Q: What surface does this antibody Fv cover on the nucleoid-associated protein Synpcc7942_0464 from Synechococcus elongatus?

The target sequence: MAGKGFGFSLGKMKELADAFKKAQQVQEGAKQVQEDLNNMEIEGQAQGGLVKVWVSGNQEPLRAEIAPEALNEGAEVLSELVAAAMKDAYQKSTAAMKEKMEALTAGLGIPGL

The starting Fv: VH: QVQLVQSGAEVKKPGSSVKVSCKASGGTRPVGLISWVRQAPGQGLEWMGWINIGLGKANYAQKFQGRVIITADESSNTAYMELNSLKSEDTAVYYCAKIRVLWDPGSVTGFDYYLDIWGQGTMVTVSS VL: DIVLTQTPLSLPVSLGDQASISCRSSQSLVGSSGNNYLHWYLQKPGQSPKLLIYKASNRESGVPDRFSGSGSGTDFTLKISRVEAEDLGVYFCSQTYSNSPVTFGAGTKLELK

A model of the two together, with the target as the first chain:
């Protein structure tokens, strides 16, 4: 009797157990990735380094450097350089996150960020 | 600015153990990676190992595996280095140092690192 | 392990002299991006080491411009254009080339004649 109570096969039970083990491995790997990104610094810059900004791999702002030459540009241009450096740092941090997450999820077929 | 403050000097007998602490403070964020380096009198710098504080995961130089234990307390942002079975040649100044990690997609590992902030050092003297 | 060989081990100078310190690596420290994973530290008498130069040629914040780093691959040089009293101490090179344990050169003692 394949019976009532056996609405699914032993193959389904194995698939479920395998999926659970993979999910647990991904969760452990996610903590590692989060810590690695948190400890990583990413430099963004504008106009050849006249303005530089650092963020963590999790996009937390860390510090900025403004070259004395950039002060000659006036407030509006300097503000644009700061925004450009921030955008550069953001794009690089996003790329770093994507790379780390794609490596982590490759075994589960989960799309990247 | 980040500061690393180490525990005070110690005098130890051969065969005993020493545990040196390294407390990080003063930054806008906790220190996540600490390395330990020692310097015998009149000698150069010798790397011992490092720890990821958030994970409690340490890595050791081959020379020190089996004798050194590196641990951390995340809540106090403090790292510890314990060296066992002390010998007279373990007499040295022991430093902790913050590891700065930079994203570097052109490197094999995807990052570069160096020791940007150092503690004041802890003198450990091993003598009878 | 990557071996770093510093020369000279002792460099007597007069204040105002130019000083040049060499570090040679047992293998290339250049990555695919062109970065060189070699760093310079100064240990003043009675003090802990402090970072001067990272990635062969980049001055750490607060380091005077009389310090310059150059070189690529296996041969690296630290130059001081005009030695001042505060520059006296022991200079170490260090490498962080991927998958290798951190290693240090034996040091170069910059001291007065």
């Amino acid at each position: 009797m394949a019976g009532k109570g056996f609405g699914f096969s032993l193959g389904k039970m194995k698939e479920l157990a395998d999926a659970f083990k993979k999910a647990q491995q991904v969760q452990e790997g996610a903590k590692q990735v989060q810590e690695d990104l948190n400890n990583m610094e990413i430099e963004g810059q504008a106009q050849g380094g006249l303005v530089k900004v650092w963020v963590s791999g999790n996009q937390e702002p860390l510090r900025a450097e403004i070259a004395p030459e950039a002060l000659n540009e006036g407030a509006e241009v300097l503000s644009e350089l700061v925004a450009a450096a921030m955008k550069d740092a953001y794009q690089k941090s996003t790329a770093a996150m994507k790379e780390k997450m794609e490596a982590l999820t490759a075994g589960l077929g989960i799309p990247g960020l | 600015q980040v500061q690393l403050v180490q525990s005070g000097a110690e005098v130890k007998k051969p065969g005993s153990s020493v545990k040196v602490s390294c407390k990080a403070s003063g930054g806008t964020r906790p220190v996540g990676l600490i390395s330990w380096v020692r310097q015998a009198p009149g000698q150069g710098l010798e790397w011992m190992g490092w720890i990821n504080i958030g994970l409690g995961k340490a890595n050791y130089a081959q020379k020190f595996q089996g004798r050194v234990i590196i641990t951390a307390d995340e809540s106090s942002n403090t790292a510890y280095m314990e060296l066992n079975s002390l010998k007279s040649e373990d007499t040295a100044v022991y430093y902790c140092a913050k590891i700065r990690v930079l994203w570097d997609p052109g490197s094999v590992t995807g990052f570069d690192y160096y020791l940007d902030i150092w503690g004041q050092g802890t003198m450990v003297t091993v003598s009878s | 392990d990557i071996v770093l060989t510093q020369t000279p081990l002792s460099l007597p100078v007069s204040l105002g002299d130019q000083a040049s310190i060499s570090c040679r690596s047992s293998q290339s420290l250049v990555g695919s991006s062109g970065n060189n994973y070699l760093h310079w530290y100064l240990q003043k008498p009675g003090q802990s080491p402090k970072l001067l130069i990272y990635k062969a040629s980049n001055r750490e914040s607060g380091v005077p411009d009389r310090f310059s780093g150059s070189g690529s691959g296996t041969d690296f040089t630290l130059k001081i254009s005009r030695v001042e009293a505060e520059d006296l101490g022991v200079y170490f090179c260090s490498q962080t080339y991927s998958n290798s344990p951190v290693t240090f050169g034996a040091g170069t003692k910059l001291e007065l004649k």

A: It covers an acidic helix around target E35, the following strand around E41, and a second helix around A96. Heavy-chain CDR-H3 lies along the strand, bonding backbone to backbone with E41. Numbering is sequential along each chain. All structures and binding outcomes here are computed, not measured.

Q: What happens with heavy-chain V101R and light-chain S100Q?

A: The modelled interface improves. The valine rests against target M40, whereas arginine forms a salt bridge with D36 and hydrogen bonds to the D36 and N39 backbones, keeping the E41 backbone bond. Light-chain position 100 has no lasting contact either way, so a positive charge beside the acidic helix is the likelier cause. This mutant becomes the parent.

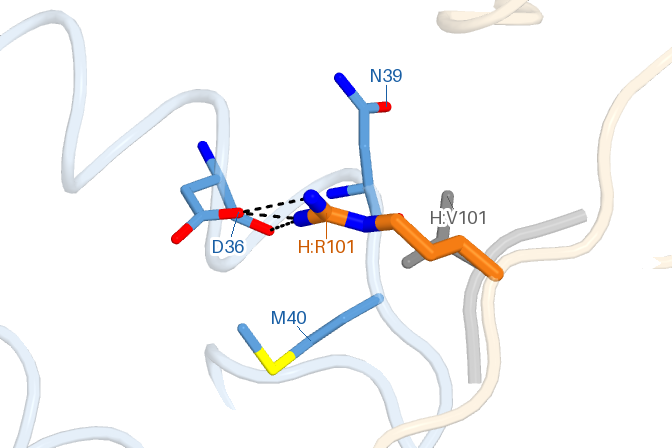
Heavy-chain V101R near target D36, N39 and M40, with the old side chain gray, the new one orange and target residues blue. These views use one predicted model apiece and draw its polar contacts as dashes; a bond that most other predictions lack is treated as absent in the text.

Q: What about heavy-chain K98Y, R100Y and F111H?

A: Predicted affinity is far lower, and the mutant cannot be placed reliably. In the parent, heavy-chain R100 forms a salt bridge with target E41, K98 grazes E41, and F111 touches M40. Removing positive charges beside a glutamate may be costly, but the replacements cannot be separated.

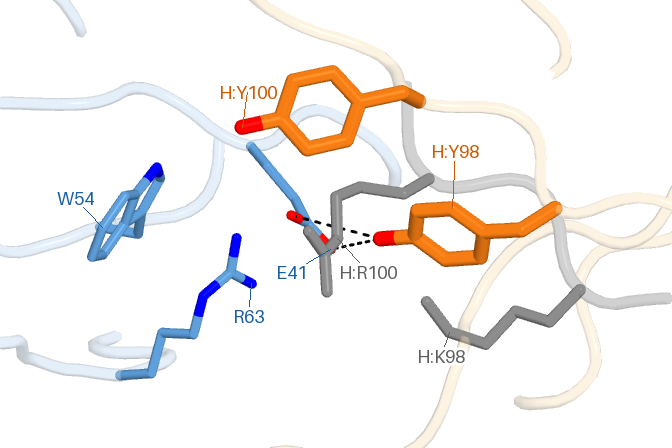
Heavy-chain R100Y and K98Y with target E41, W54 and R63.

Q: And heavy-chain W103Y, T109D and D112M?

A: Predicted affinity is higher. Tyrosine keeps tryptophan's contacts with target M40, I42 and A96, reaches K92, and hydrogen bonds to E99. Heavy-chain D109 gains a backbone hydrogen bond to target K100, while M112 makes no stable contact. Heavy-chain N52 and R101 also engage target E35. No single replacement can take the credit, and all three enter the parent.

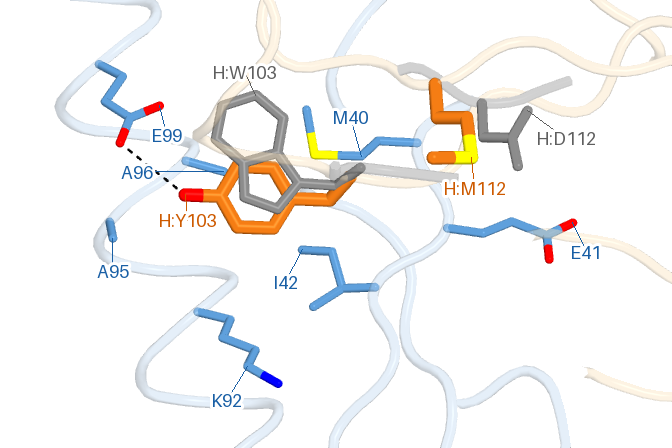
Heavy-chain W103Y and D112M with target M40, I42, K92, A96 and E99.

Q: How do heavy-chain R101T and light-chain K55H fare?

A: The modelled interface deteriorates sharply. Threonine keeps the backbone bond to target E41 and touches M40, but loses the salt bridges to E35 and D36. The histidine gives up lysine's salt bridge to target E43. Both losses plausibly matter on this acidic surface.

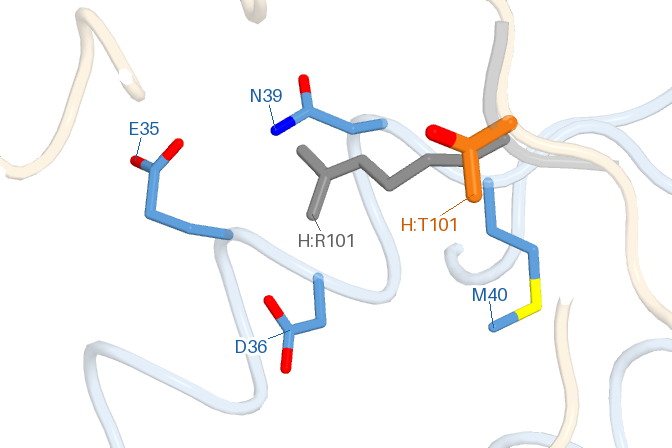
Heavy-chain R101T with target E35, D36, N39 and M40.

Q: Take heavy-chain G32N and R101N with light-chain Y54W.

A: These leave predicted affinity much lower. Heavy-chain N32 adds hydrogen bonds to target E35 and N39, but N101 retains only the backbone bond to E41. Light-chain position 54 stays at the fringe of target E43. Neutral hydrogen bonds apparently do not make up for arginine's salt bridges.

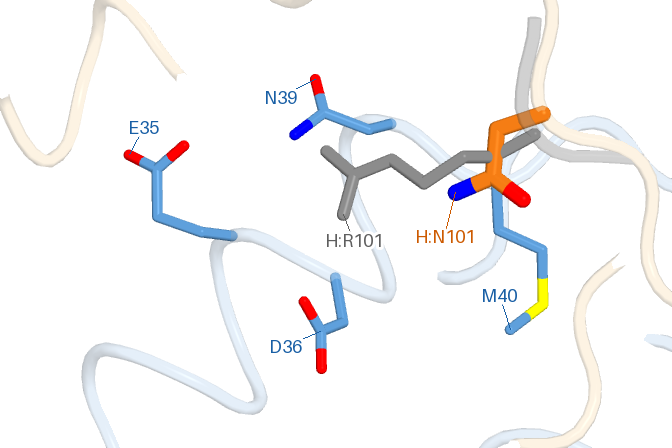
Heavy-chain R101N with target E35, D36, N39 and M40.

Q: What follows from heavy-chain R101V and L102F?

A: A large deterioration of the modelled interface follows. Valine trades the salt bridges for nonpolar contact with target M40 and L113. Phenylalanine touches target E41, as leucine does, and also reaches W54. The added hydrophobic contact does not seem to offset the missing charge.

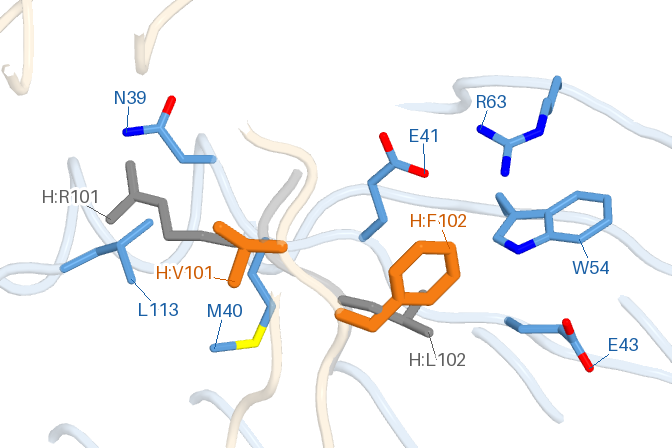
Heavy-chain R101V and L102F with target M40, E41, W54 and L113.

Q: What of heavy-chain L102K and F111L?

A: Predicted affinity ends up far lower. Lysine might seem suited to target E41, yet it only brushes the residue that leucine lies against. Heavy-chain L111 keeps target D36 and M40 but loses K100. Either loss of packing could contribute.

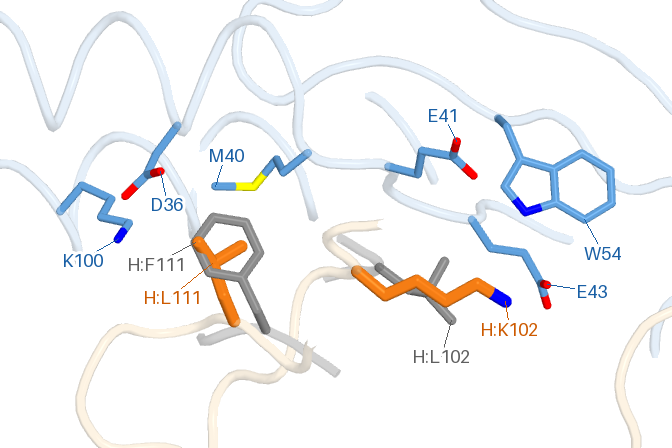
Heavy-chain L102K and F111L with target D36, M40, E41 and K100.

Q: And heavy-chain L102I with Y103F?

A: The modelled interface deteriorates greatly. Isoleucine keeps target E41 and adds W54. Phenylalanine stays against target M40, I42 and A96, but loses K92 and, lacking a hydroxyl, the hydrogen bond to E99. That bond may matter, though the branching of isoleucine could too.

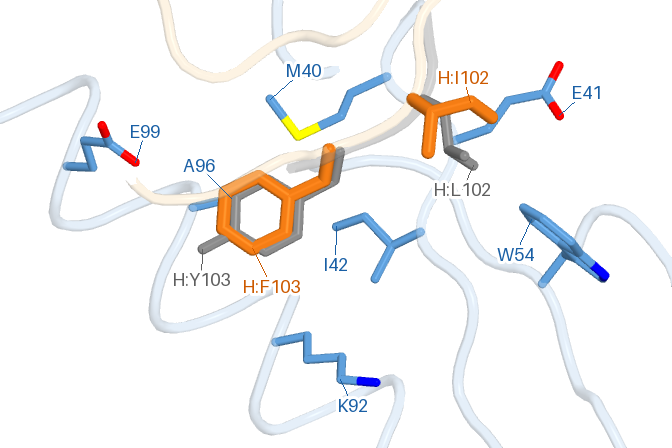
Heavy-chain L102I and Y103F with target E41, W54, K92 and E99.

Q: What do heavy-chain R29K and L102M do alongside light-chain K55Y?

A: They bring much lower predicted affinity. Heavy-chain K29 still bonds to the target N38 backbone but loses arginine's salt bridge to E60 and contact with L62. Methionine keeps target E41, while the light-chain tyrosine drops the E43 salt bridge. Heavy-chain N52 and R101 also lose their bonds to target E35, so the cost is probably spread widely.

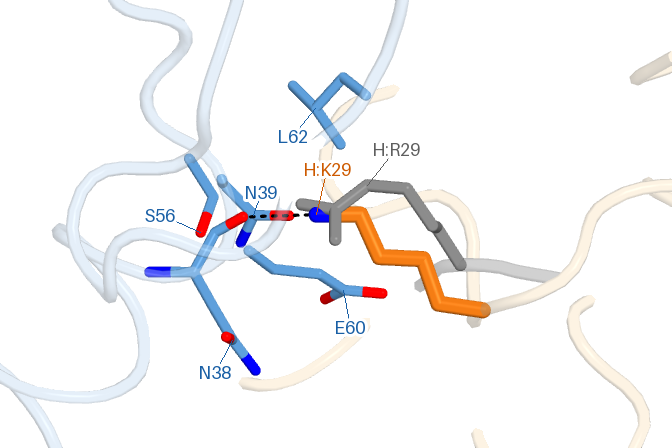
Heavy-chain R29K with target N38, E60 and L62.

Q: Consider heavy-chain L55Y and Y103F with light-chain N58H.

A: Here the modelled interface deteriorates severely. Heavy-chain Y55 adds hydrogen bonds to the backbones of target K31 and Q32. F103 keeps its packing but again loses the bond to target E99, and the light-chain histidine loses asparagine's bond to target K52. The repeated loss points toward the tyrosine hydroxyl without isolating it.

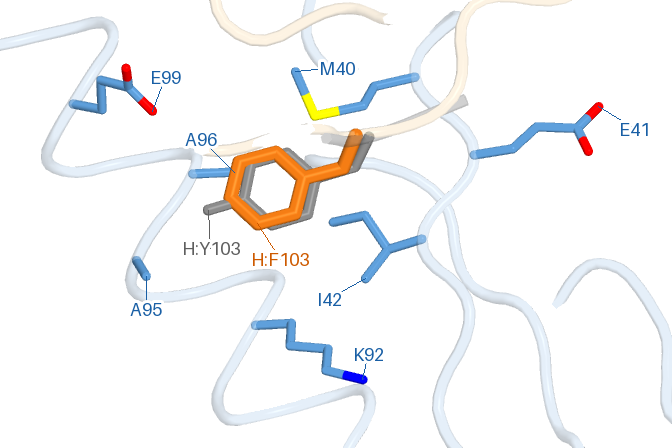
Heavy-chain Y103F with target M40, I42, K92, A96 and E99.

Q: How about heavy-chain R29N and L102N with light-chain Y54N?

A: Predicted affinity is far lower, with no dependable binding arrangement. Short, neutral asparagine cannot reproduce heavy-chain R29's salt bridge to target E60, and is presumably a poor substitute for leucine against E41. The light-chain tyrosine only skims target E43 and W54 in the parent.

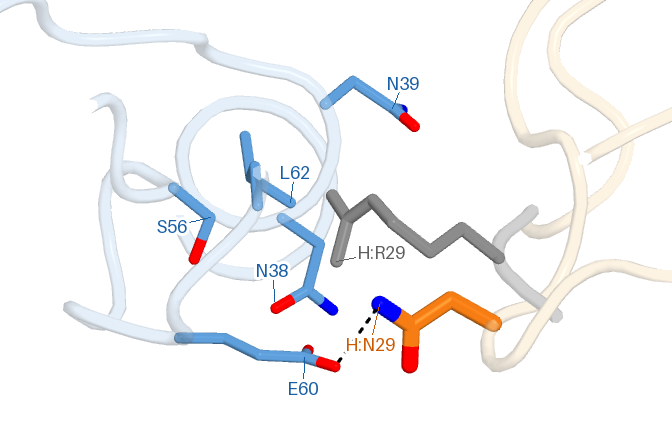
Heavy-chain R29N with target N38, E60 and L62.

Q: What comes of heavy-chain L55F and D109Y?

A: The modelled interface deteriorates. Phenylalanine keeps target K31 and Q32 but leaves E35. Tyrosine preserves the backbone bond to target K100 and adds contact with P111 and L113. Heavy-chain N52 and R101 lose their bonds to target E35 as well, which may outweigh the new packing.

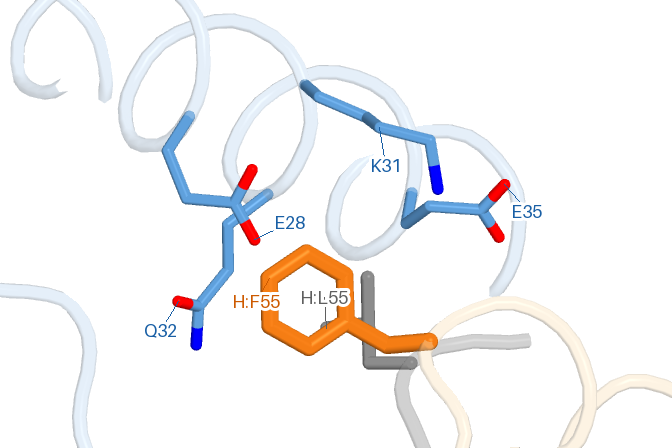
Heavy-chain L55F with target K31, Q32 and E35.

Q: And heavy-chain G32Y with F111K?

A: For this mutant, predicted affinity is much lower. Tyrosine settles against target N39, which glycine only grazes. Lysine keeps target M40 and gains a salt bridge to D36, a backbone bond to G112 and contact with L113, but sits close to the positive K100. Repulsion there, or bulk at heavy-chain position 32, could be responsible.

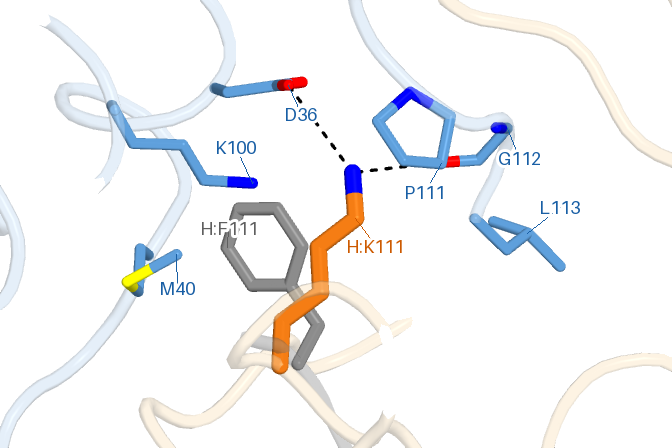
Heavy-chain F111K with target D36, M40, K100, G112 and L113.

Q: What happens with heavy-chain L102K and light-chain S61E?

A: The modelled interface deteriorates drastically, leaving no trustworthy placement. Lysine replaces the leucine that lies against target E41, and glutamate puts a negative charge where serine just reaches target E65. Both are plausible liabilities, but there are no new contacts to check.

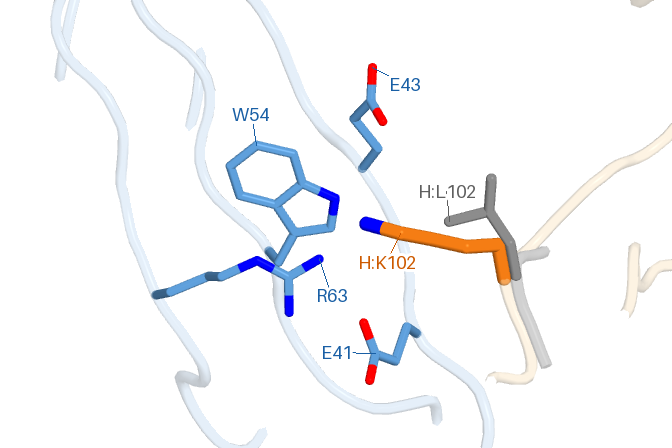
Heavy-chain L102K, laid onto the parent's pose, with target E41, E43, W54 and R63.

Q: Take heavy-chain P30W and Y103E with light-chain S61N.

A: Predicted affinity is far lower, and the binding mode is uncertain. The parent's proline and serine have only glancing contact with target N39 and E65, respectively. Heavy-chain Y103, however, lies against target M40, I42 and A96 and bonds to E99. Glutamate would probably suit neither that greasy patch nor its acidic neighbour.

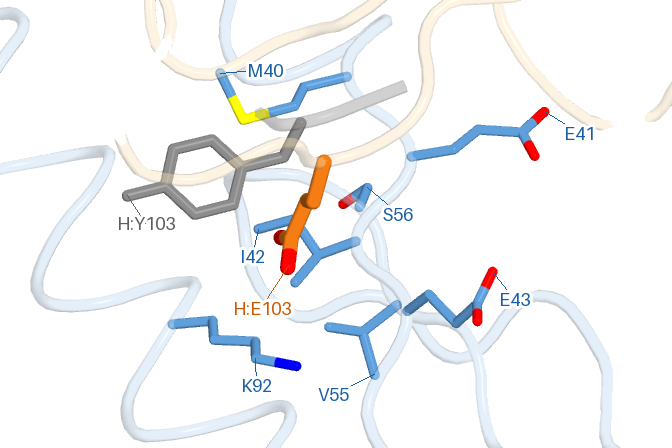
Heavy-chain Y103E, laid onto the parent's pose, with target M40, E41, I42 and K92.

Q: What about heavy-chain F111M and light-chain V102I?

A: The modelled interface improves, and both replacements are kept. Methionine retains target D36 and M40 while losing phenylalanine's contact with K100. Light-chain position 102 makes no lasting contact before or after. The contacts do not explain the gain, since heavy-chain F111L touches the same residues in a mutant that fares poorly.

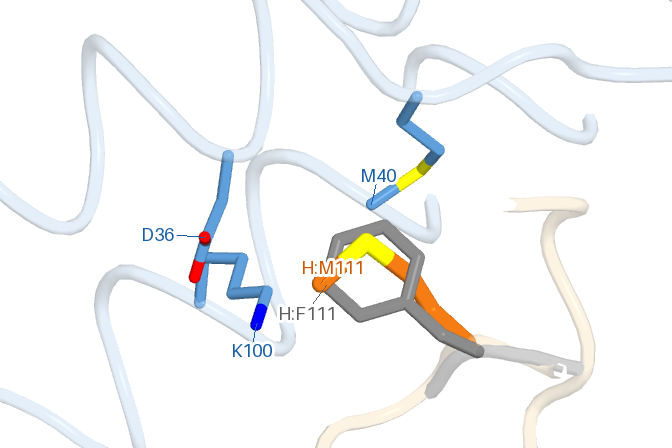
Heavy-chain F111M with target D36, M40 and K100.

Q: Which design is best overall?

A: That last mutant is, with far higher predicted affinity than the start and a confidently modelled interface. It carries heavy-chain V101R, W103Y, T109D, F111M and D112M, plus light-chain S100Q and V102I.

Its sequence: VH: QVQLVQSGAEVKKPGSSVKVSCKASGGTRPVGLISWVRQAPGQGLEWMGWINIGLGKANYAQKFQGRVIITADESSNTAYMELNSLKSEDTAVYYCAKIRRLYDPGSVDGMMYYLDIWGQGTMVTVSS VL: DIVLTQTPLSLPVSLGDQASISCRSSQSLVGSSGNNYLHWYLQKPGQSPKLLIYKASNRESGVPDRFSGSGSGTDFTLKISRVEAEDLGVYFCSQTYSNQPITFGAGTKLELK

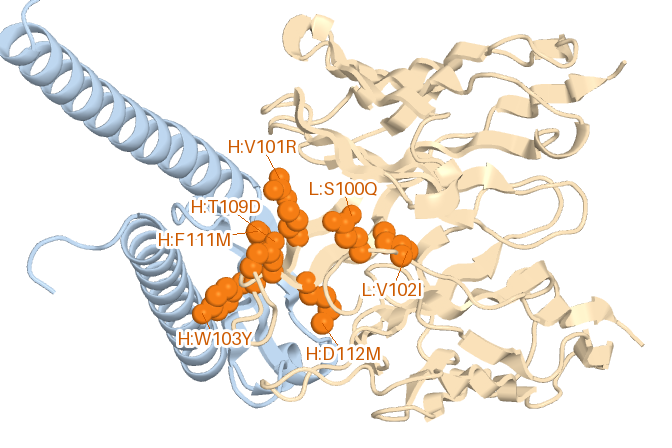
The final complex, with the target pale blue, the binder pale orange and side chains that differ from the start as orange spheres.

Q: What does this target want from a binder?

A: The predictions favor a CDR-H3 that bonds to the backbone of target E41, with arginines facing the acidic surface: heavy-chain R101 for target E35 and D36, R100 for E41 and, from CDR-H1, R29 for E60. They favor tyrosine at heavy-chain 103, with its ring against target M40, I42 and A96 and its hydroxyl at E99. Leucines at heavy-chain 55 and 102 and methionine at 111 supply uncharged packing, while heavy-chain N52 bonds to target E35.

They disfavor neutral residues at heavy-chain 101, phenylalanine or glutamate at 103, lysine at 111, and every substitute tried at 102. Extra hydrophobic contact does not appear to repay lost salt bridges. Since every mutant combines replacements, these preferences remain inferences.